The target is the ferredoxin component of a naphthalene 1,2-dioxygenase/salicylate 5-hydroxylase system from Planctomycetota. Its site is a patch of strands and adjoining loops, mostly near the N-terminus, where glutamates lie among valines and other nonpolar residues.

Target sequence: MGEWVEVATVGECPPGTLLEAVVGESIVVVANVDGEFYALDGICAHQGGPLASGDLAGCTLTCPWHGWQYDIRTGRQLLSESICQTVYRARESGGTIQIEIPAPS

The binder is a 126-residue nanobody (VHH) with this starting sequence: EVQLVESGGGLVQPGGSLRLSCAASGRTISTYLMAWFRQAPGQEREFVAGITASGRRALYADSVRGRFTNSRDNSKNTLYLQMNSLRAEDTAVYYCAAAGREVRVLRRRESYYDYWGQGTLVTVSS

The two are predicted to dock like this:
């Protein structure tokens, strides 16, 4: 049972781009792929690189530090069976980008 | 009420560094999301950097990422902006801002921030 929070306007994340969002203590990378929004843990699983500063080509997100690549839709590292970034549900609503974050406990 | 006072601005050559401080009074800022904005002459105020209440996470405008570091010392009720590798286009009045209570999301738009300082001028010129 999560809470939907607005992190940006749609205009702040044009198609083909990445946006860094900070919610509580969580860093989230938001991607716009042809009008569809996706969100992952923004800290690369390798050594903590900032994924929002990387490259997005289609659904492939490339970390800027060591080039690890992830599928933006699933969070999975492209060459690993076990490495996966946390995925957050993302949506567009009323001109804003929202992500679902677990309620504070 | 939170009152914010910026200091540390001045004249610096391109490539130089400055450290801005924002002293808060009236309340502790330990529960507030904080940000730096700047406004150059003839331009709209723009987001520079934001920081979570704990100080553990920061968000930066692309134009300053890698050059500026936003930090805070909650025991001193103070927010800092370390500015390195300064460029002429960094010339502006820099403002400290605090978001209201119950805010969880660092936002880049100035309308999201309830409390503002008076500003400190930074001039980058040879």
């Amino acid at each position: 049972m999560g809470e939907w929070v607005e992190v940006a306007t749609v205009g702040e994340c044009p198609p083909g781009t990445l946006l860094e969002a900070v919610v509580g203590e969580s860093i989230v990378v938001v991607a716009n792929v042809d009008g569809e929004f996706y969100a992952l843990d923004g800290i690369c699983a390798h050594q903590g690189g900032p994924l929002a500063s990387g490259d997005l080509a289609g659904c492939t997100l490339t970390c800027p530090w060591h080039g690890w690549q992830y599928d933006i839709r699933t969070g999975r590292q492209l060459l690993s069976e076990s490495i996966c970034q946390t995925v957050y549900r993302a949506r567009e609503s009323g001109g804003t980008i929202q992500i679902e974050i677990p309620a504070p406990s | 009420e939170v009152q914010l006072v910026e200091s540390g601005g001045g004249l610096v050559q391109p490539g130089g560094s400055l450290r801005l401080s924002c002293a808060a009074s009236g309340r502790t800022i330990s529960t507030y999301l904080m940000a730096w904005f700047r406004q150059a002459p003839g331009q709209e105020r723009e987001f520079v950097a934001g920081i979570t209440a704990s100080g553990r996470r920061a968000l930066y405008a692309d134009s300053v990422r890698g050059r500026f570091t936003n930090s805070r010392d909650n025991s001193k009720n103070t927010l800092y902006l370390q500015m390195n590798s300064l460029r002429a286009e960094d010339t502006a009045v820099y403002y400290c801002a605090a978001a209201g209570r119950e805010v969880r999301v660092l936002r880049r738009r100035e309308s999201y921030y309830d409390y503002w300082g008076q500003g400190t001028l930074v001039t980058v010129s040879s």

Residues are numbered sequentially along each chain, not by an antibody scheme. At the start, the binder's CDR3 runs along the target strands and pairs backbone to backbone with target Val22 and Gly24, while CDR2 gathers around target Glu25. Each design is made from the best one so far, called the parent, and compared with it. However plausible they look, all structures and binding effects here are computed, not measured.

## Design 1: R104K

Binder Arg104, in CDR3, forms a salt bridge with target Glu3, shares a backbone hydrogen bond with Gly24 and rests against the target's Pro104. Introduced into this binder, R104K is a predicted setback for binding, and the parent stays. The variant has no reliable pose. Lysine keeps the charge with less reach, but no contacts are available to explain the loss.

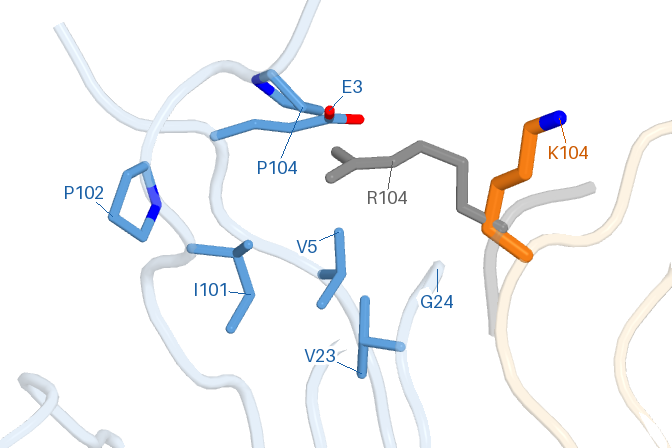
R104K near target Glu3, Gly24 and Pro104, with the old side chain in gray, the new one in orange and target residues in blue. Throughout, dashed lines are the polar contacts of just the one model drawn; the description keeps to bonds found in a majority of the models.

## Design 2: S54D, V105E, R108N

Binder Ser54, in CDR2, hydrogen-bonds to target Glu25. In CDR3, Val105 sits against target Val5, Val7 and Val23, and Arg108 touches target Leu19 and bonds to the Glu20 backbone. The predicted effect of the three edits is strongly negative, and they are dropped. No dependable pose emerges. Each makes the binder more negative against an acidic site, a plausible cause, though none can be blamed individually.

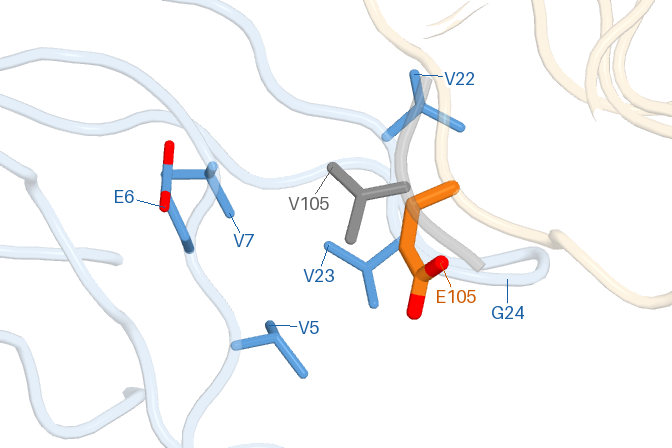
V105E laid onto the parent's pose, near target Val5, Val7 and Val23.

## Design 3: R104K, V105S, Y112R

All three edits are in CDR3, where Arg104 pairs with target Glu3, Val105 lies against the target valines and Tyr112 has no steady contact. Together they make predicted binding stronger, and this design becomes the parent.

Lys104 packs against target Glu3 and keeps both the salt bridge and the Gly24 bond. Ser105 bonds to the backbone of target Glu6 while touching Val7 and Val23, and Arg112 grazes Glu6. Binder Thr52 also gains a bond to target Glu25, and Arg107 a contact with Val7. Since R104K alone fares worse, the gain probably depends on the smaller residue at 105, the added charge at 112 or the combination.

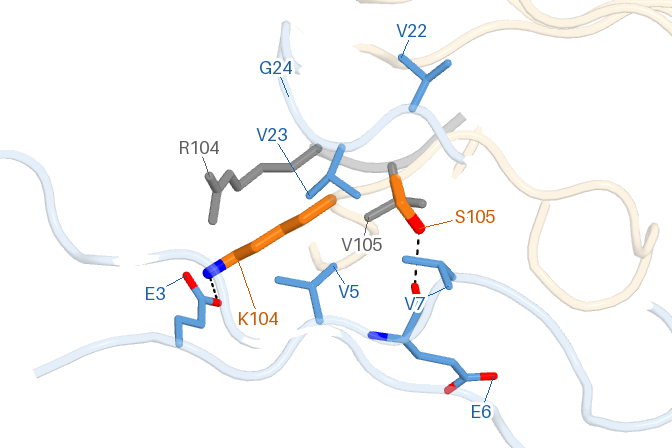
R104K and V105S among target Glu3, Glu6, Val7, Val23 and Gly24.

## Design 4: S54K, R57F, S105H

In CDR2, Ser54 bonds to target Glu25, and Arg57 bonds to that residue's backbone while lying against it and Ile27. Ser105 sits by target Glu6, Val7 and Val23. With these edits, the binder likely ranks far below the parent, which is retained. The complex cannot be placed with confidence. Histidine may crowd the valines and phenylalanine cannot replace arginine's side-chain hydrogen bonds, but the effects are not separable.

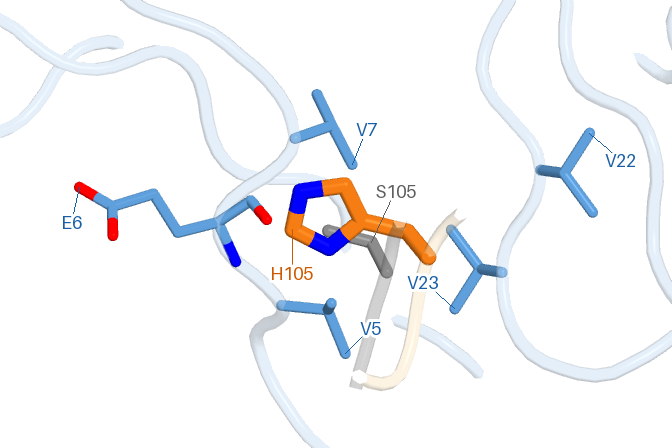
S105H beside target Glu6, Val7 and Val23.

## Design 5: R107G

Binder Arg107, in CDR3, lies against target Glu6 and Val7 and forms a salt bridge with Glu6. The R107G variant is predicted to bind less strongly than the parent and is set aside. Gly107 makes no steady contact, and binder Arg57 and Ser105 lose some of theirs. Binder Arg109 picks up a salt bridge to target Glu6, apparently too little to replace a side chain that supplies both charge and packing.

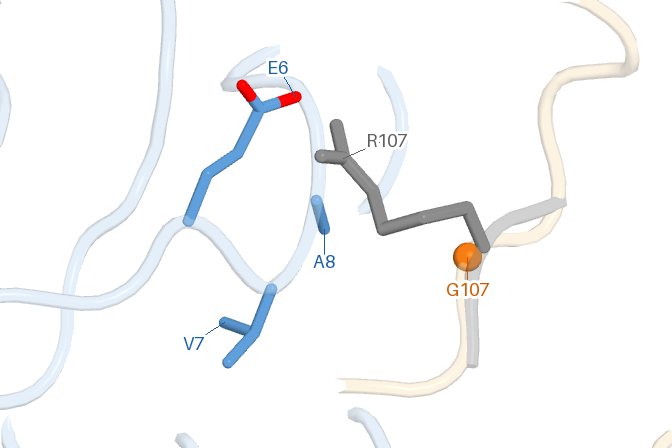
R107G near target Glu6, Val7 and Ala8.

## Design 6: R57W, K104F, S105M

Binder Arg57 contacts target Glu25 and Ile27, Lys104 pairs with target Glu3, and Ser105 bonds to the target's Glu6 backbone. Modelled binding for the triple variant is much weaker than the parent's, so nothing is carried forward. Its pose is uncertain. Trading two positive charges and a small polar residue for bulky nonpolar groups probably suits this acidic surface poorly.

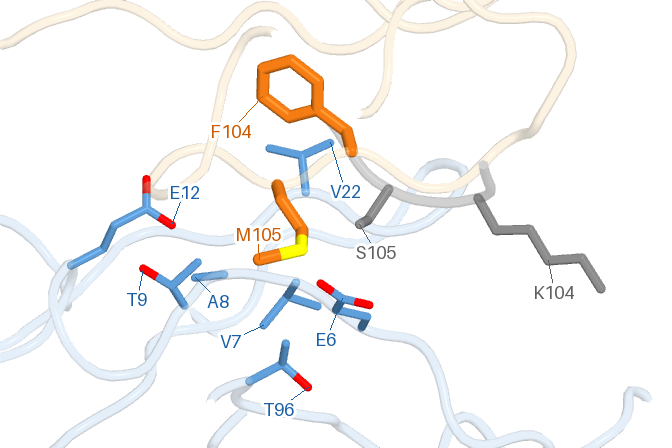
S105M and K104F laid onto the parent's pose, with target Glu6, Val7, Thr9 and Val22.

## Design 7: S105A

This edit removes the hydroxyl of binder Ser105, a residue that bonds to the target's Glu6 backbone and touches Val7 and Val23. S105A is a predicted improvement for binding and gives the new parent.

Ala105 contacts only target Val7. The bond to Glu6 goes, as do the bond from binder Thr52 to target Glu25 and some packing by Lys104 and Arg107. The contacts therefore do not explain the gain. One possibility is that a methyl group is easier to bury among valines than a hydroxyl, which must shed its water.

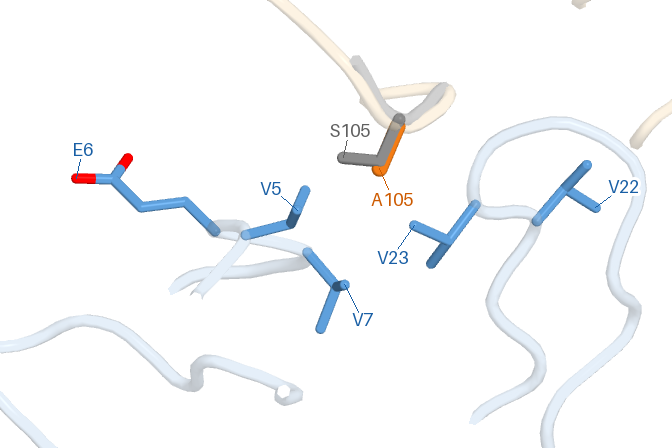
S105A next to target Val5, Glu6, Val7 and Val23.

## Design 8: R109F

In the current parent, CDR3 residue Arg109 rests against target Glu12 and forms a salt bridge with it. The computed effect of R109F on binding is strongly negative, and the edit is discarded. No trustworthy pose results. An aromatic ring cannot pair with a carboxylate as arginine does, so the lost charge is a likely cause.

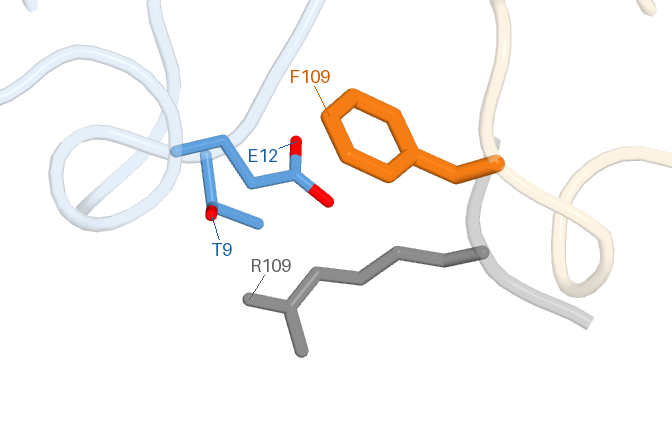
R109F facing target Thr9 and Glu12.

## Design 9: L106G

Binder Leu106, in CDR3, holds target Val22 through both a backbone hydrogen bond and packing. L106G makes predicted binding far weaker, leaving the parent in place. The variant settles into no clear pose. Glycine could still form the backbone bond, but it removes the nonpolar side chain and probably loosens a segment that needs to stay extended.

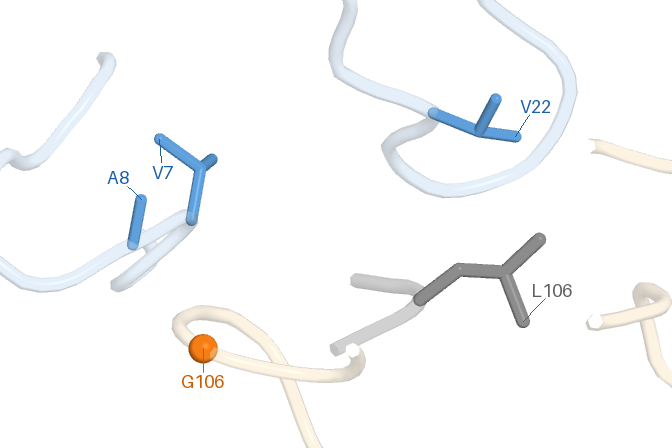
L106G laid onto the parent's pose, near target Val7, Ala8 and Val22.

## Design 10: L106F, R107G, E110S

In CDR3, Leu106 pairs with target Val22, Arg107 now bonds to the target's Val7 backbone, and Glu110 has no steady contact. With these edits, the binder likely ranks far below the parent, and they are not kept. The binding geometry is unresolved. R107G is unfavorable alone in Design 5 and may contribute here, so this says little about the other two edits.

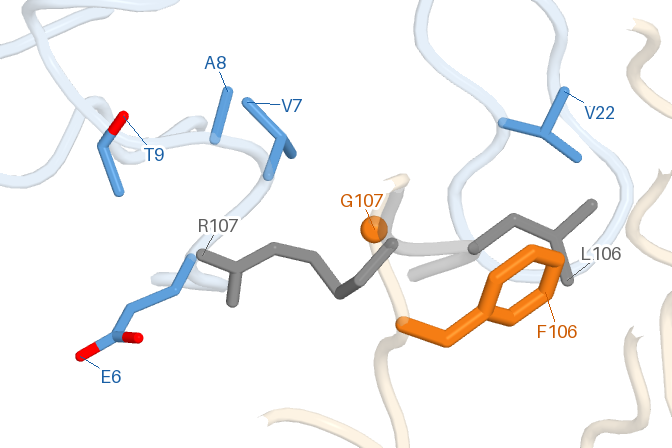
R107G and L106F laid onto the parent's pose, by target Glu6, Val7 and Val22.

## Design 11: R108T

Binder Arg108 only brushes target Glu20 in this parent. The R108T variant is expected to bind much less strongly and is not adopted. Thr108 hydrogen-bonds to target Glu12 and binder Arg107 gains packing on Glu6, while binder Leu59 loses contact with Val22. These small shifts hardly account for the drop. Arginine's charge may matter near the target glutamates even without a close contact.

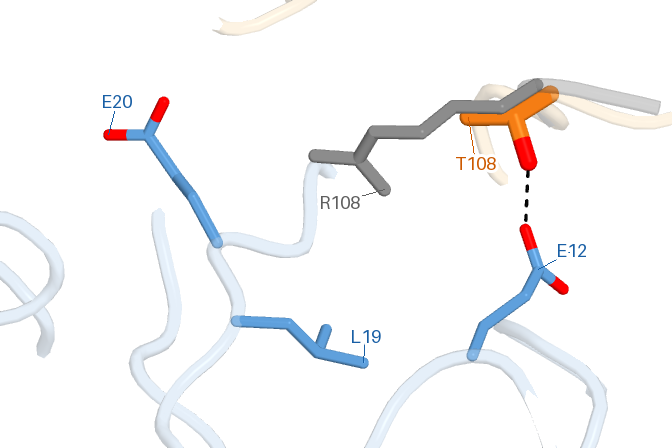
R108T near target Glu12, Leu19 and Glu20.

## Design 12: S54F, A58R, L59W

In CDR2, Ser54 bonds to target Glu25, Ala58 makes no steady contact, and Leu59 lies against target Glu20 and Val22. Predicted binding for this variant is far weaker than that of the parent, which stands. There is no reliable pose. All three side chains grow and may crowd the interface, though no single edit is isolated.

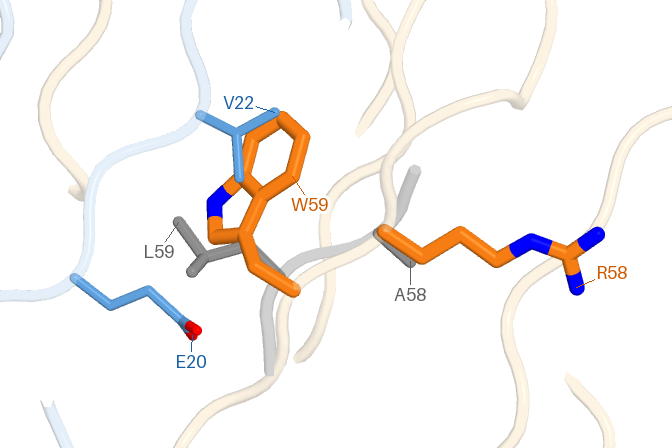
L59W and A58R laid onto the parent's pose, beside target Glu20 and Val22.

## Design 13: L59I

This edit moves the branch point of binder Leu59, which packs against target Glu20 and Val22. L59I is a large setback for predicted binding and is left behind. Ile59 keeps both contacts and adds target Ile27, and binder Thr52 and Ser54 gain bonds to Glu25. However, binder Arg57 loses its hold on target Val22 and Glu25. Branching nearer the backbone may shift CDR2 at the expense of Arg57.

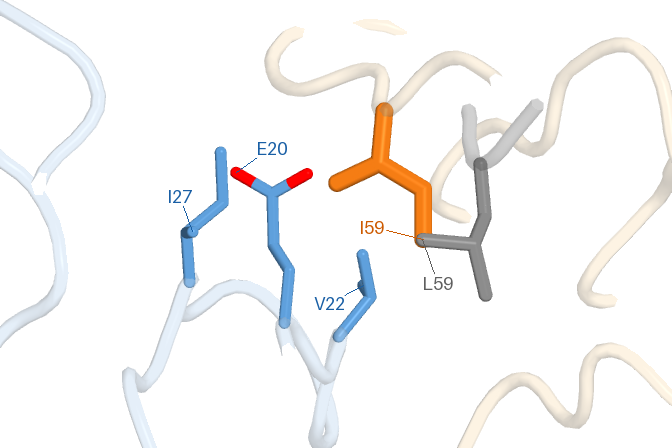
L59I against target Glu20, Val22 and Ile27.

## Design 14: T52W, R108G, R109F

Binder Thr52, in CDR2, touches target Val22, while Arg108 skims target Glu20 and Arg109 pairs with Glu12. The modelled effect on binding is strongly negative, so the parent is unchanged. No convincing pose is found. R109F alone causes a large loss in Design 8 and could suffice here, leaving the roles of the other edits unknown.

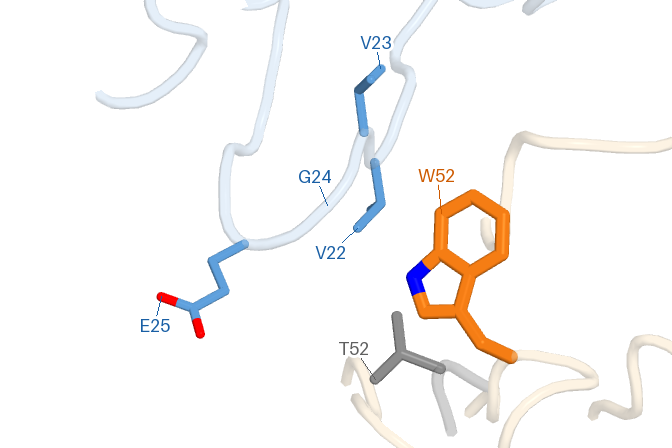
T52W near target Val22, Val23, Gly24 and Glu25.

## Design 15: L106I

Binder Leu106 packs against target Val22 and pairs with its backbone. L106I makes predicted binding stronger, and the variant becomes the parent.

Ile106 keeps both interactions, and its neighbors gain packing: Lys104 on target Glu3, Arg107 on Glu6 and Arg108 on Leu19. Isoleucine favors an extended backbone, so it may steady this stretch of CDR3, consistent with the loss seen for flexible glycine. The same swap is costly at position 59, so its value depends on the setting.

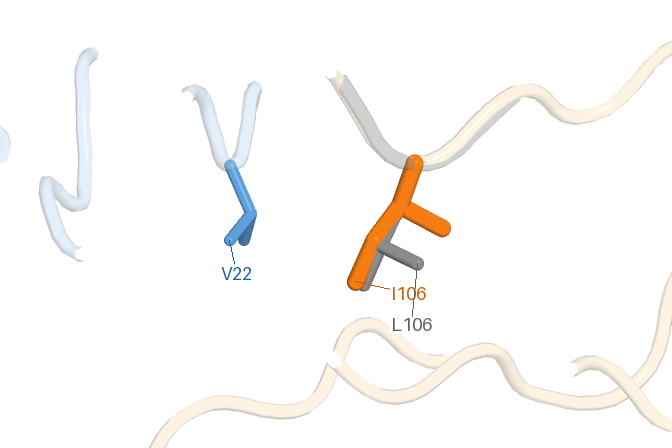
L106I against target Val22.

## Design 16: K104P

Binder Lys104 lies against target Glu3, forms a salt bridge with it and shares a backbone bond with Gly24. With K104P, the binder likely ranks far below the parent, and lysine stays. Pro104 keeps the Gly24 bond and touches target Val5, but the salt bridge is gone. Binder Arg109 also loses its bonds to target Thr9 and Glu12, suggesting that the lost charge or the rigid ring disturbs the wider loop.

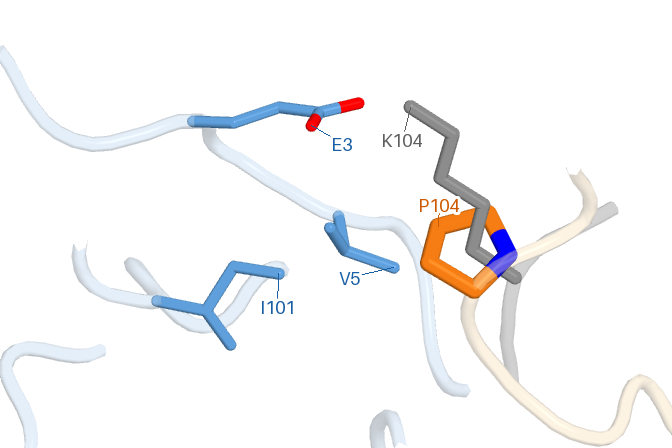
K104P near target Glu3, Val5 and Ile101.

## Design 17: R107G

In this parent, binder Arg107 spans target Glu6, Val7 and Ala8, with a salt bridge to Glu6 and a bond to the Val7 backbone. The R107G variant is predicted to bind far less strongly and is dropped. Gly107 has no steady contact, and binder Arg109 lets go of target Thr9 and Glu12, although binder Arg56 and Arg112 gain bonds to Glu25 and Glu6, respectively. The loss exceeds that in Design 5, perhaps because Arg107 now does more.

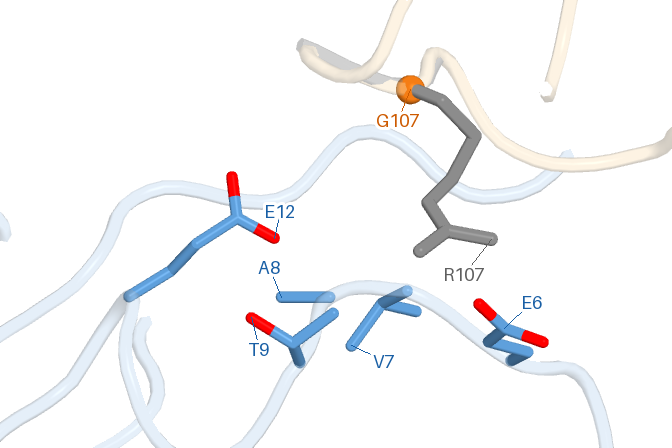
R107G alongside target Glu6, Val7, Ala8, Thr9 and Glu12.

## Design 18: R57K

Binder Arg57 packs against target Val22, Glu25 and Ile27 and bonds to the Glu25 backbone. Computed binding for R57K is on par with that of the parent, which is kept. Lys57 still touches target Glu25 and Ile27 but gives up Val22 and the hydrogen bond. Binder Arg56 gains a salt bridge with target Glu25, which may offset those losses.

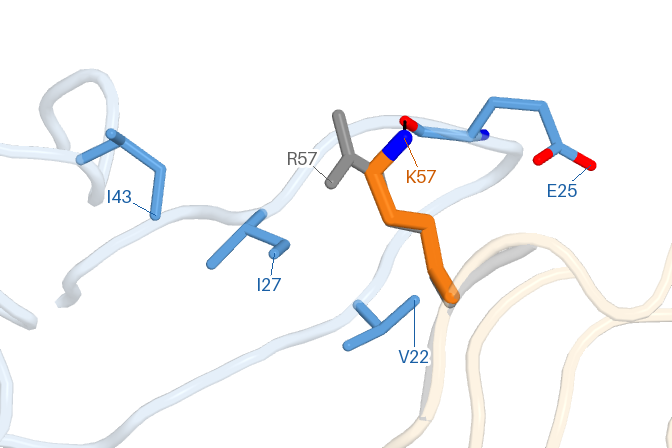
R57K near target Val22, Glu25 and Ile27.

## What the target favors

The best design overall is Design 15, which differs from the start by R104K, V105A, L106I and Y112R. It is predicted to bind far more strongly than the starting nanobody, with a confidently modelled interface.

Final sequence: EVQLVESGGGLVQPGGSLRLSCAASGRTISTYLMAWFRQAPGQEREFVAGITASGRRALYADSVRGRFTNSRDNSKNTLYLQMNSLRAEDTAVYYCAAAGREVKAIRRRESRYDYWGQGTLVTVSS

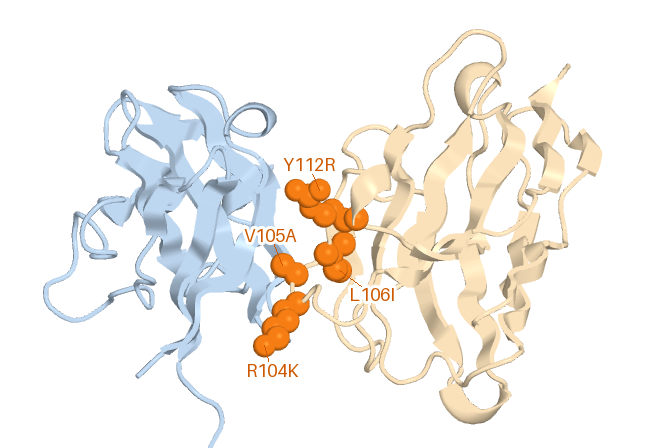
The final complex, with the target in pale blue, the binder in pale orange and side chains that differ from the start as orange spheres.

The predictions favor a CDR3 with a compact nonpolar center flanked by positive charges. At binder position 105, small alanine does best against target Val7 and Val23. At 106, isoleucine suits the pairing with target Val22. Around them, Lys104 meets target Glu3, Arg107 and Arg112 meet Glu6, Arg109 reaches Thr9 and Glu12, and Arg108 lies on Leu19 and bonds to the Glu20 backbone. The case for Lys104 over arginine and for Arg112 rests only on a combined edit.

Outside CDR3, the favored arrangement has binder Ser54 bonding to target Glu25, a long basic residue at 57 over Glu25 and Ile27, and leucine at 59 against Glu20 and Val22. Framework Arg65 adds a salt bridge to target Glu20.

The predictions argue against removing the charge at binder positions 104, 107, 108 or 109, against glycine at 106 and against isoleucine at 59. Acidic residues at the interface and bulky ones at 105 or in CDR2 also look unfavorable, though they appear only alongside other edits.